Designing a minibinder for a DUF5085 family protein

A phenylalanine on a strand of the target, a DUF5085 family protein from Lactobacillaceae, offers its ring to the helix of a 74-residue minibinder. All structures and binding effects here are model predictions, and experiments might show otherwise.

Target: MVGYEQAITEKNVIEYKCIADMDMMNEAFQDFAQTIKDAGYTPVKSIFYANGGEIDQTENIPLQIFVPVAEDYHGKLPENFIYRSYFQIRHLLSVRVKGMTNLDFARGLEKLGQAVLETGDLEDPNTPTFFVFHELNGEIYTDISVGLQRRWED

Starting binder: MSSITARIDERKDNVLRMTVIERVDGKEYKAKATLYYDDNGKFVVEPEVDEGMSEDAINILKFVATALFPLLFQ

Backbone model:
Amino acid sequence: MVGYEQAITEKNVIEYKCIADMDMMNEAFQDFAQTIKDAGYTPVKSIFYANGGEIDQTENIPLQIFVPVAEDYHGKLPENFIYRSYFQIRHLLSVRVKGMTNLDFARGLEKLGQAVLETGDLEDPNTPTFFVFHELNGEIYTDISVGLQRRWED
Amino acid sequence: MSSITARIDERKDNVLRMTVIERVDGKEYKAKATLYYDDNGKFVVEPEVDEGMSEDAINILKFVATALFPLLFQ
Repeated sequence: MVGYEQAITEKNVIEYKCIADMDMMNEAFQDFAQTIKDAGYTPVKSIFYANGGEIDQTENIPLQIFVPVAEDYHGKLPENFIYRSYFQIRHLLSVRVKGMTNLDFARGLEKLGQAVLETGDLEDPNTPTFFVFHELNGEIYTDISVGLQRRWED
Repeated sequence: MSSITARIDERKDNVLRMTVIERVDGKEYKAKATLYYDDNGKFVVEPEVDEGMSEDAINILKFVATALFPLLFQ
């Protein structure tokens, strides 16, 4: 099932931008989590990320890692970490995927692409693909989102 | 054909326990992880992995566990 007009809206978000290979993503996430804790910030939701590369790209991926935290900005963040008091991405088309493989994610993205074609929408090339992990009754699923261009009715 | 799924088994008092299940050609493999901050504030992942589990599934466990760990503080 595809969700239309979805958004990511969070307060007090810390973001880290990097270029990573696929096989280094675990280390990037762990380093991010440790840095946030060392700087004295308290995560209040799951870490989520955006992939700025091609879906089948395994090297030199533009990666953004995000976490909402409880605190207002109080410094101590290293280079390439950005604090945002407000974070919002709107006009998202989203699909929920339970399988955790790259193939499962690719199948989810195919559903999003089919929905775009069926409605005549256009993807926004400036919005990366977002991946948000959720837990429901113990089960883990991934919400995968792409951005749509705003539709000027005329 | 393979599949990889994940679930949270338990979260309490600074400890997260979760399982990743890999199914390959009719065989099932499990990786379990216990996650916590130690006394020095260092993030620790303690895996228990079935023999024969793929490296991809183990990496998914570590990745997802790290992403979900903040839920302990809600």

Each round mutates the template, meaning the best binder so far, and is compared with it.

1. Problem: What does p.Gly41Leu + p.Phe43Ser do in the binder's fourth strand? Solution: It is predicted to weaken binding. Both positions lose their backbone hydrogen bonds to target Gln34, and binder Tyr37 leaves target Lys37. Side-chain changes can evidently disturb backbone contacts. The template stays.

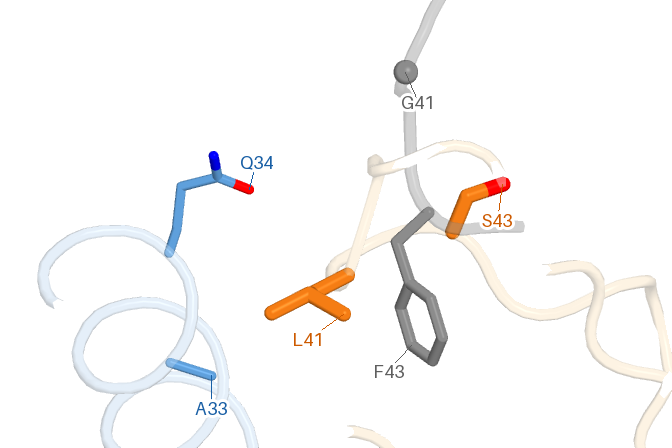
p.Gly41Leu + p.Phe43Ser near target Ala33 and Gln34, with the old binder laid onto the new pose, old side chains gray, new ones orange and target residues blue. Here and below, any dashes link polar atoms that lie close in one sampled model; a bond that most other predictions lack is treated as absent in the text.

2. Problem: How does p.Leu35Ile + p.Val45Ile fare in strands three and four? Solution: This variant is expected to be a stronger binder and becomes the template. Neither old residue touches the target steadily, nor does Ile35, but Ile45, one carbon larger than valine, reaches target Gln30. That contact may help, though the mutations are not tested separately.

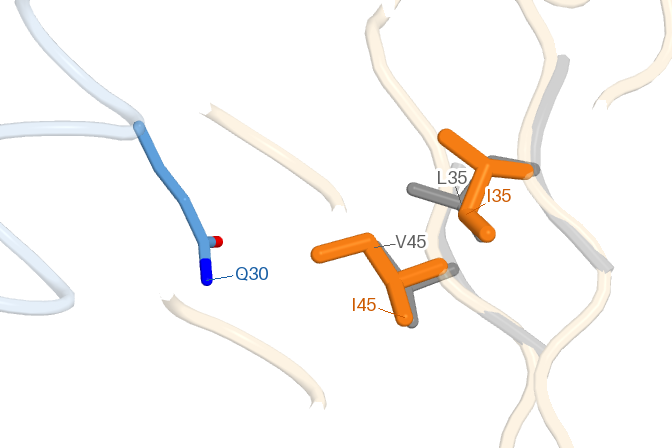
p.Leu35Ile + p.Val45Ile with target Gln30.

3. Problem: What follows from p.Ala6Val + p.Asp56Arg + p.Asn59Lys, in the first strand and helix? Solution: Predicted binding weakens sharply, and the template stays. Val6 adds target Met100 to its Ile140 contact, Arg56 newly reaches target Thr101, and Lys59 keeps the backbone bond to target Asn26. Binder Phe63 loses its own bond to Asn26. The added positive charge might be unwelcome.

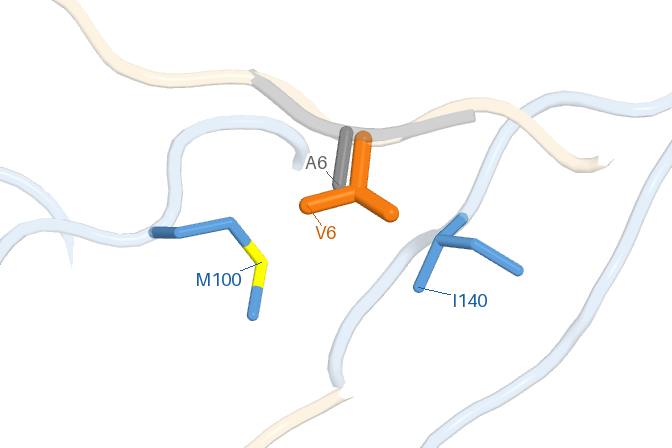
p.Ala6Val with target Met100 and Ile140.

4. Problem: What about p.Ile8Arg + p.Phe63Trp, in the first strand and helix? Solution: Predicted binding hardly changes, so neither is kept. Arg8 gives up target Ile140 and forms a salt bridge with target Glu135, while binder Arg11 loses that bridge. Trp63 meets the same target residues as phenylalanine, including Phe29, Tyr49 and Phe133, suggesting room for either ring.

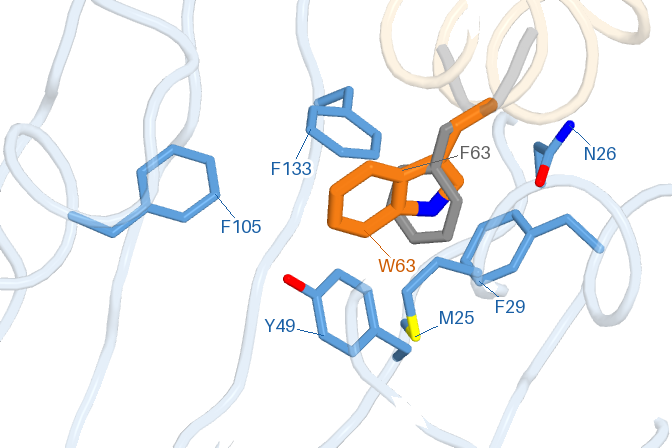
p.Phe63Trp with target Phe29, Tyr49 and Phe133.

5. Problem: What comes of p.Arg7Glu + p.Val64Ala + p.Leu68Phe, in the first strand and helix? Solution: The set is predicted to strengthen binding and is carried forward. Leu68 touches target Phe133 and Ile140; Phe68 adds Met100, His134 and Glu135. Ala64 shifts from target Phe133 to Met100, and Glu7 loses contact with target Glu139. The smaller alanine plausibly makes room for a ring that covers this largely hydrophobic patch.

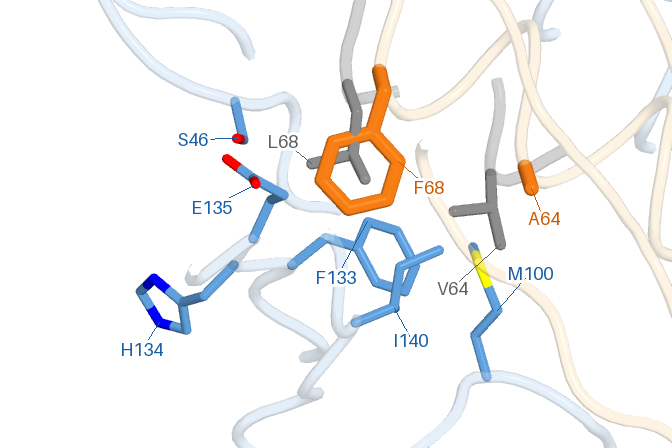
p.Val64Ala + p.Leu68Phe with target Met100, Phe133 and Ile140.

6. Problem: How does p.Tyr37Ile + p.Asn59Asp play out in the third strand and helix? Solution: A weaker binder is expected, leaving the template in place. Ile37 still rests against target Lys37 but has no hydroxyl to continue tyrosine's hydrogen bond to the backbone of target Ala33. Asp59 keeps the backbone bond to target Asn26 while introducing a charge. Either could matter.

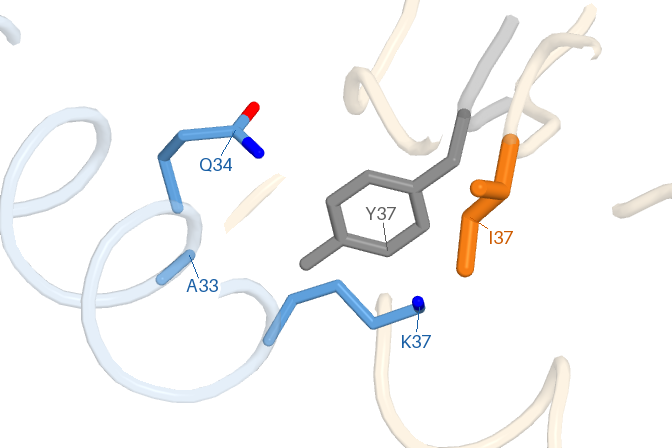
p.Tyr37Ile with target Ala33, Gln34 and Lys37.

7. Problem: What does p.Glu7Met + p.Phe43Gly + p.Thr66Met do across two strands and the helix? Solution: It is predicted to weaken binding greatly and is dropped. Gly43 keeps the backbone bond to target Gln34 but loses the ring's contacts with Gln30 and Ala33; glycine may also loosen the strand. Met66 meets target Phe29 and Gln30 as threonine does, and position 7 remains peripheral.

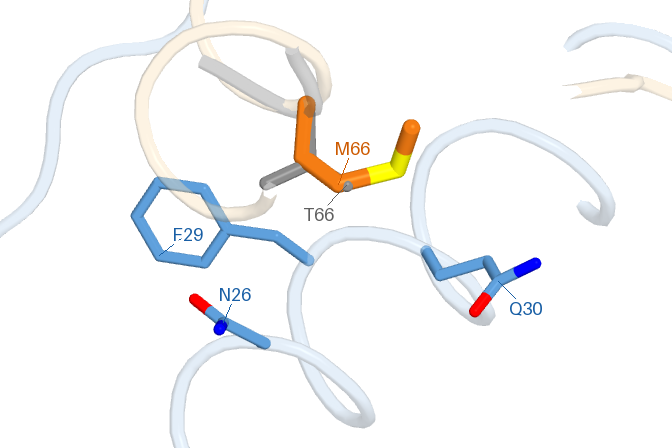
p.Thr66Met with target Asn26, Phe29 and Gln30.

8. Problem: How does the helix respond to p.Ile60Met + p.Phe68Gly? Solution: Expect a much weaker binder; the template stays. Met60 adds target Met100 to its Thr101 contact, but Gly68 abandons the patch around target Phe133 and merely grazes Ser46. The vacated space and glycine's poor helix propensity are likely causes.

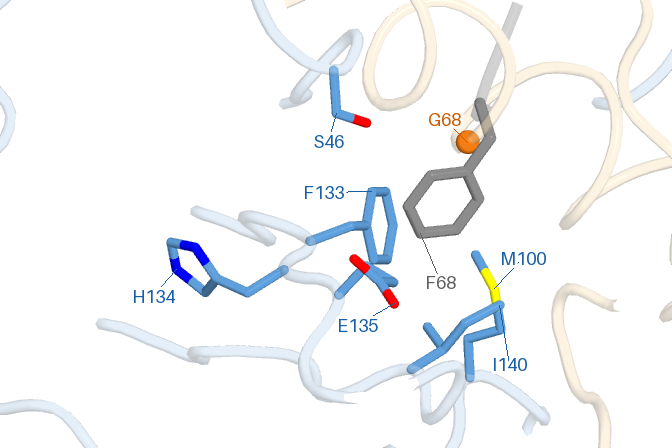
p.Phe68Gly with target Ser46, Met100, Phe133 and Ile140.

9. Problem: What happens with p.Ile4Lys + p.Ile8Leu in the first strand? Solution: The pair is predicted to weaken binding and is discarded. Lys4 largely loses isoleucine's contact with target Thr101. Leu8 retains target Glu135 and the backbone bond to Gly138 but leaves Ile140. Isoleucine's branched shape, which suits strands, may be missed.

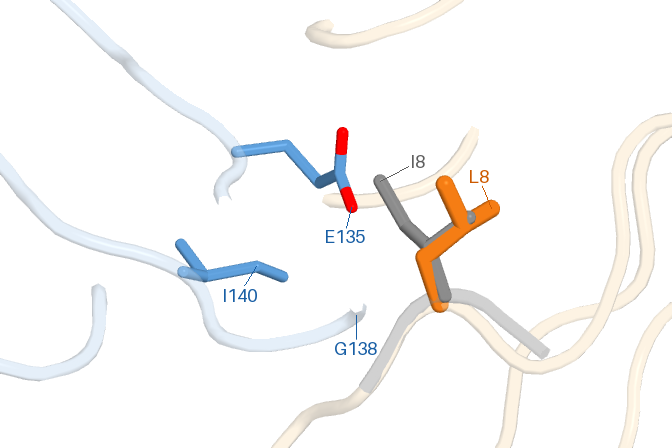
p.Ile8Leu with target Glu135, Gly138 and Ile140.

10. Problem: What is the effect of p.Lys42His + p.Lys62Arg, in the fourth strand and helix? Solution: Predicted binding is about the same, as the template remains. Before and after, position 42 only brushes target Gln34 and position 62 target Asn26, so these side chains probably contribute little.

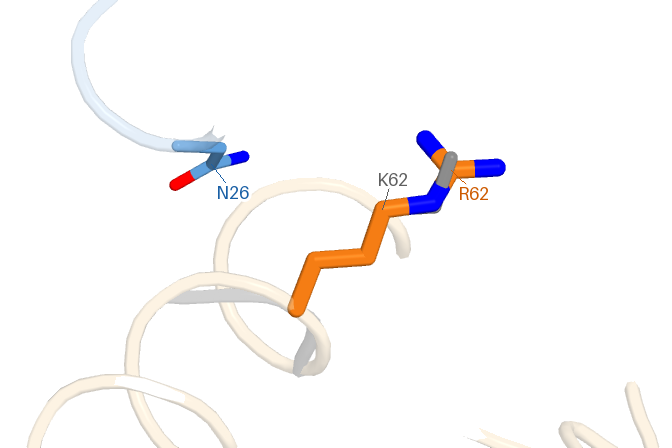
p.Lys62Arg with target Asn26.

11. Problem: Where does p.Ala6Val + p.Arg11His, in the first strand, lead? Solution: No real change in binding is predicted, and neither is kept. Val6 turns a glancing contact with target Ile140 into a firmer one, while His11 loses the salt bridge to target Glu135. The effects may cancel, or both may be small.

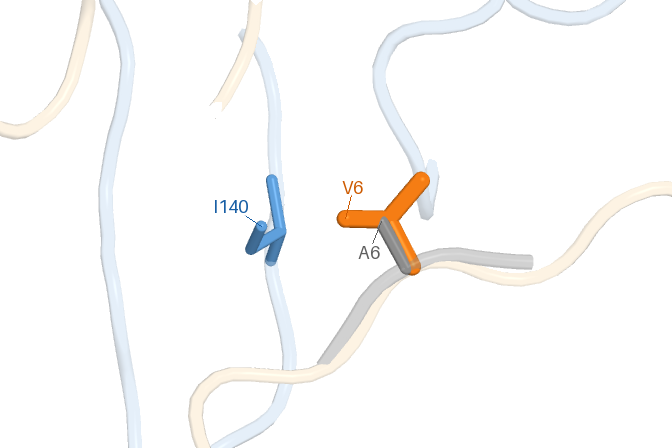
p.Ala6Val with target Ile140.

12. Problem: What does p.Tyr37Ser + p.Phe63His + p.Phe73Val bring to the third strand and helix? Solution: The variant is expected to bind far more weakly and is set aside. Ser37 loses the bond to target Ala33, and Val73 loses target Lys37. His63 gains a hydrogen bond to target Asn26 but leaves Tyr49, Phe105 and Phe133. A polar ring probably suits this aromatic cluster poorly.

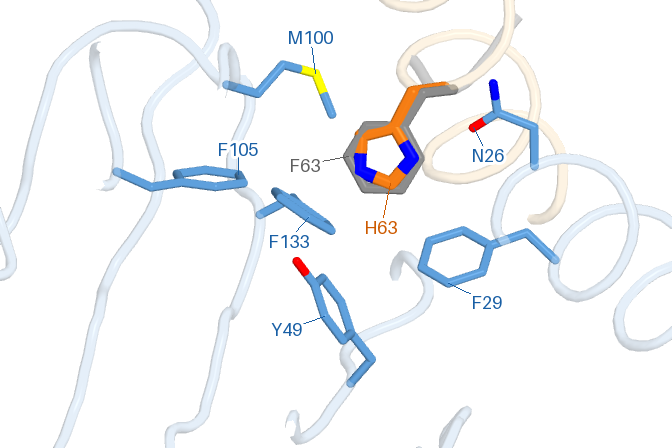
p.Phe63His with target Asn26, Phe29, Tyr49 and Phe133.

13. Problem: How does p.Arg11Met + p.Phe73Tyr fare, in the first strand and helix? Solution: Predicted binding holds steady, and the template stands. Tyr73 keeps target Thr42 and Pro43 but loses Lys37. Met11 cannot form the salt bridge with target Glu135, which again looks dispensable.

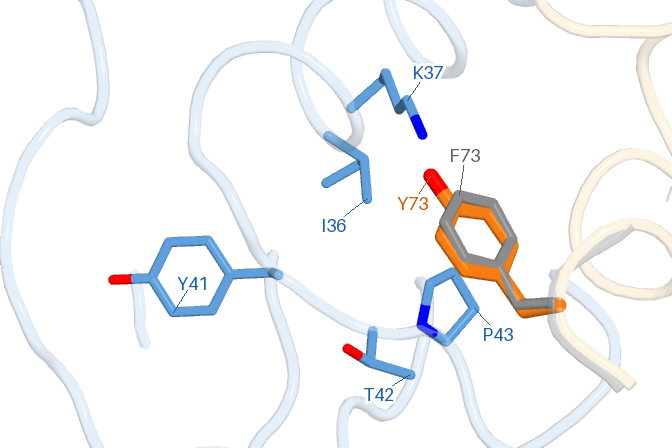
p.Phe73Tyr with target Lys37, Thr42 and Pro43.

14. Problem: What results from p.Met18Arg + p.Ala67Leu, in the second strand and helix? Solution: Binding is predicted to weaken markedly, so both are dropped. Arg18, like methionine, scarcely reaches target Ile140. Leu67 adds target Phe29 and Ile47 to alanine's Phe133 contact, yet binder Ile8 loses its backbone bond to target Gly138. The extra bulk may shift the binder.

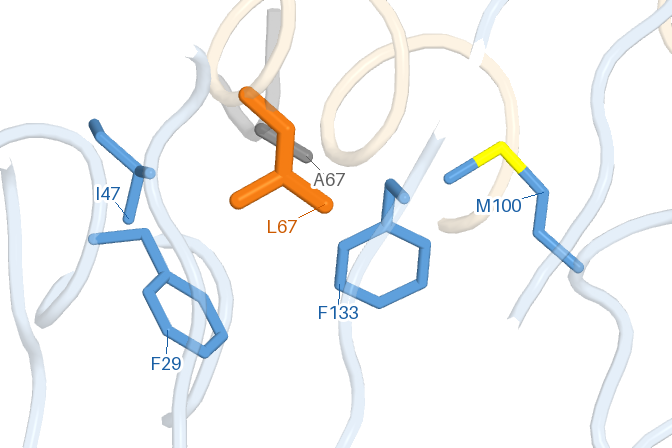
p.Ala67Leu with target Phe29, Ile47 and Phe133.

15. Problem: What does p.Asn59Arg + p.Phe73Gln do along the helix? Solution: This is expected to be a weaker binder, and the template stays. Gln73 retains target Pro43 but loses Lys37 and Thr42. Arg59 preserves the backbone bond to target Asn26, although every charged replacement at 59 so far accompanies a predicted loss.

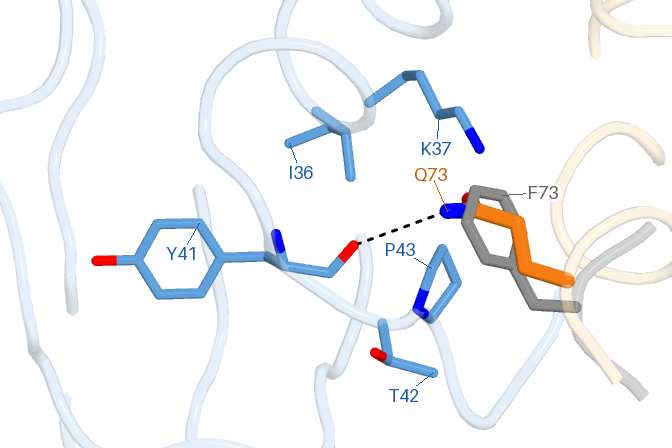
p.Phe73Gln with target Lys37, Thr42 and Pro43.

16. Problem: What about p.Tyr37Ala + p.Ile45Val + p.Phe69Leu, across two strands and the helix? Solution: A large loss of binding is predicted, and none is kept. Ala37 leaves the target, Val45 retreats from target Gln30, and Leu69 gives up the ring's packing against target Phe32, Ala33, Ile36, Pro43 and Ile47. Three side chains shrink together, so none can be singled out.

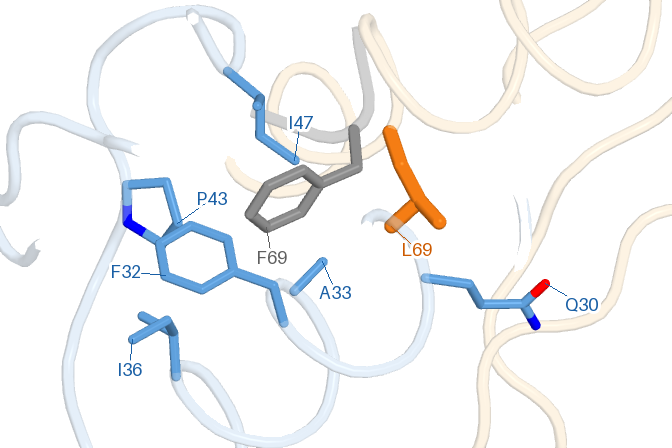
p.Phe69Leu with target Phe32, Ala33, Ile36 and Ile47.

17. Problem: How does p.Glu7Arg + p.Phe69Ser turn out, in the first strand and helix? Solution: It is predicted to strengthen binding and becomes the template. Arg7 settles against target Gly138, which glutamate only grazes. Ser69 sheds the ring's contacts, while binder Ala67 gains a backbone bond to target Ile47. That bond also appears in losing rounds, so contacts alone do not explain the gain. Removing a negative charge near target Glu139 may contribute.

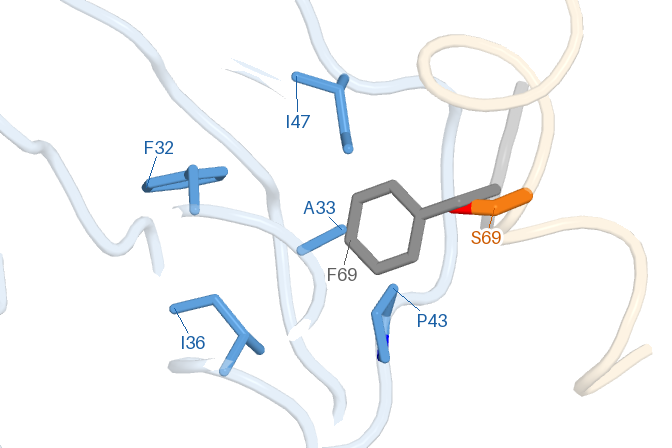
p.Phe69Ser with target Phe32, Ala33, Ile36 and Ile47.

18. Problem: What follows from p.Ile60Thr + p.Phe73Asn in the helix? Solution: Predicted binding is essentially unchanged, and the template remains. Thr60 loosens contact with target Thr101. Asn73 loses target Lys37 but keeps Thr42 and hydrogen bonds to the backbone of Pro43, perhaps compensating for the missing ring.

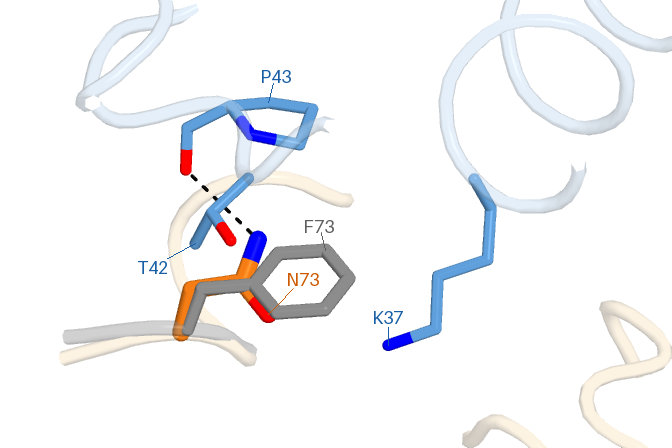
p.Phe73Asn with target Lys37, Thr42 and Pro43.

19. Problem: What does p.Ala67Leu + p.Ser69Glu do in the helix? Solution: A far weaker binder is expected, so the template stays. Leu67 again adds packing on target Phe29 and Ile47, while binder Pro70 loses Ile47. Glu69, like serine, only skims target Ala33, but brings charge to a hydrophobic area. Crowding, charge or both may be responsible.

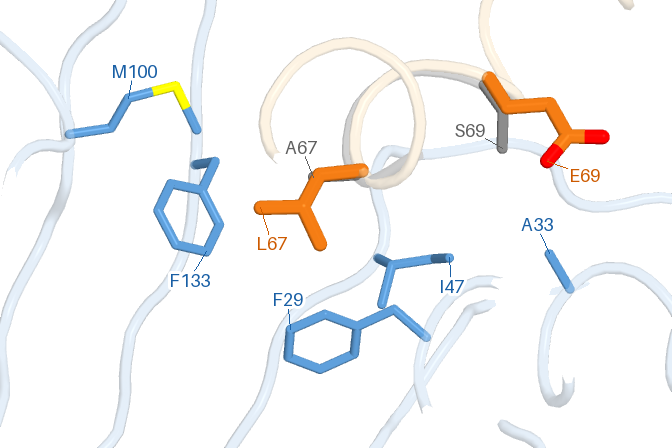
p.Ala67Leu + p.Ser69Glu with target Phe29, Ala33, Ile47 and Phe133.

The best design comes from round 17 and is expected to bind far more strongly than the start, with a confidently modelled interface. It carries p.Leu35Ile + p.Val45Ile + p.Val64Ala + p.Leu68Phe + p.Phe69Ser, with position 7 back to arginine.

Final binder: MSSITARIDERKDNVLRMTVIERVDGKEYKAKATIYYDDNGKFVIEPEVDEGMSEDAINILKFAATAFSPLLFQ

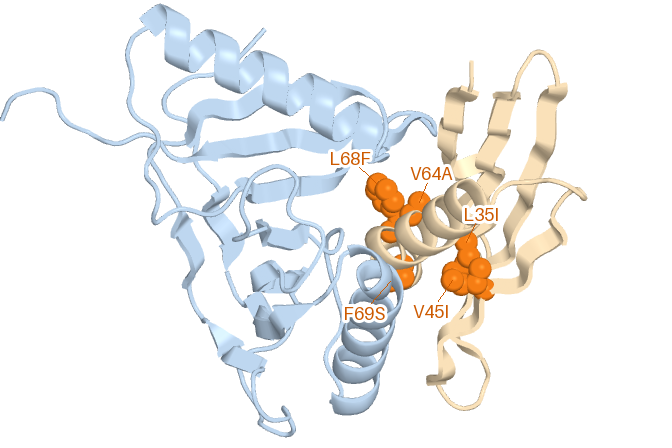
The final complex, with the target pale blue, the binder pale orange and side chains differing from the start as orange spheres.

The predictions favor large aromatics at binder positions 63 and 68, covering the target surface formed by Phe29, Tyr49, Met100, Phe133 and Ile140, with small residues at 64, 67 and 69. Around this core, they favor keeping binder Ile4 against target Thr101, Ile8 bonded to Gly138, Tyr37 against Lys37, and Gly41 and Phe43 bonded to Gln34. Binder position 73 accepts phenylalanine, tyrosine or asparagine, and the salt bridge from 11 seems optional. Though always tested alongside other mutations, the changes to avoid appear to be charge at 59, histidine at 63, leucine at 67, glycine at 68 and smaller residues at 37 or 43.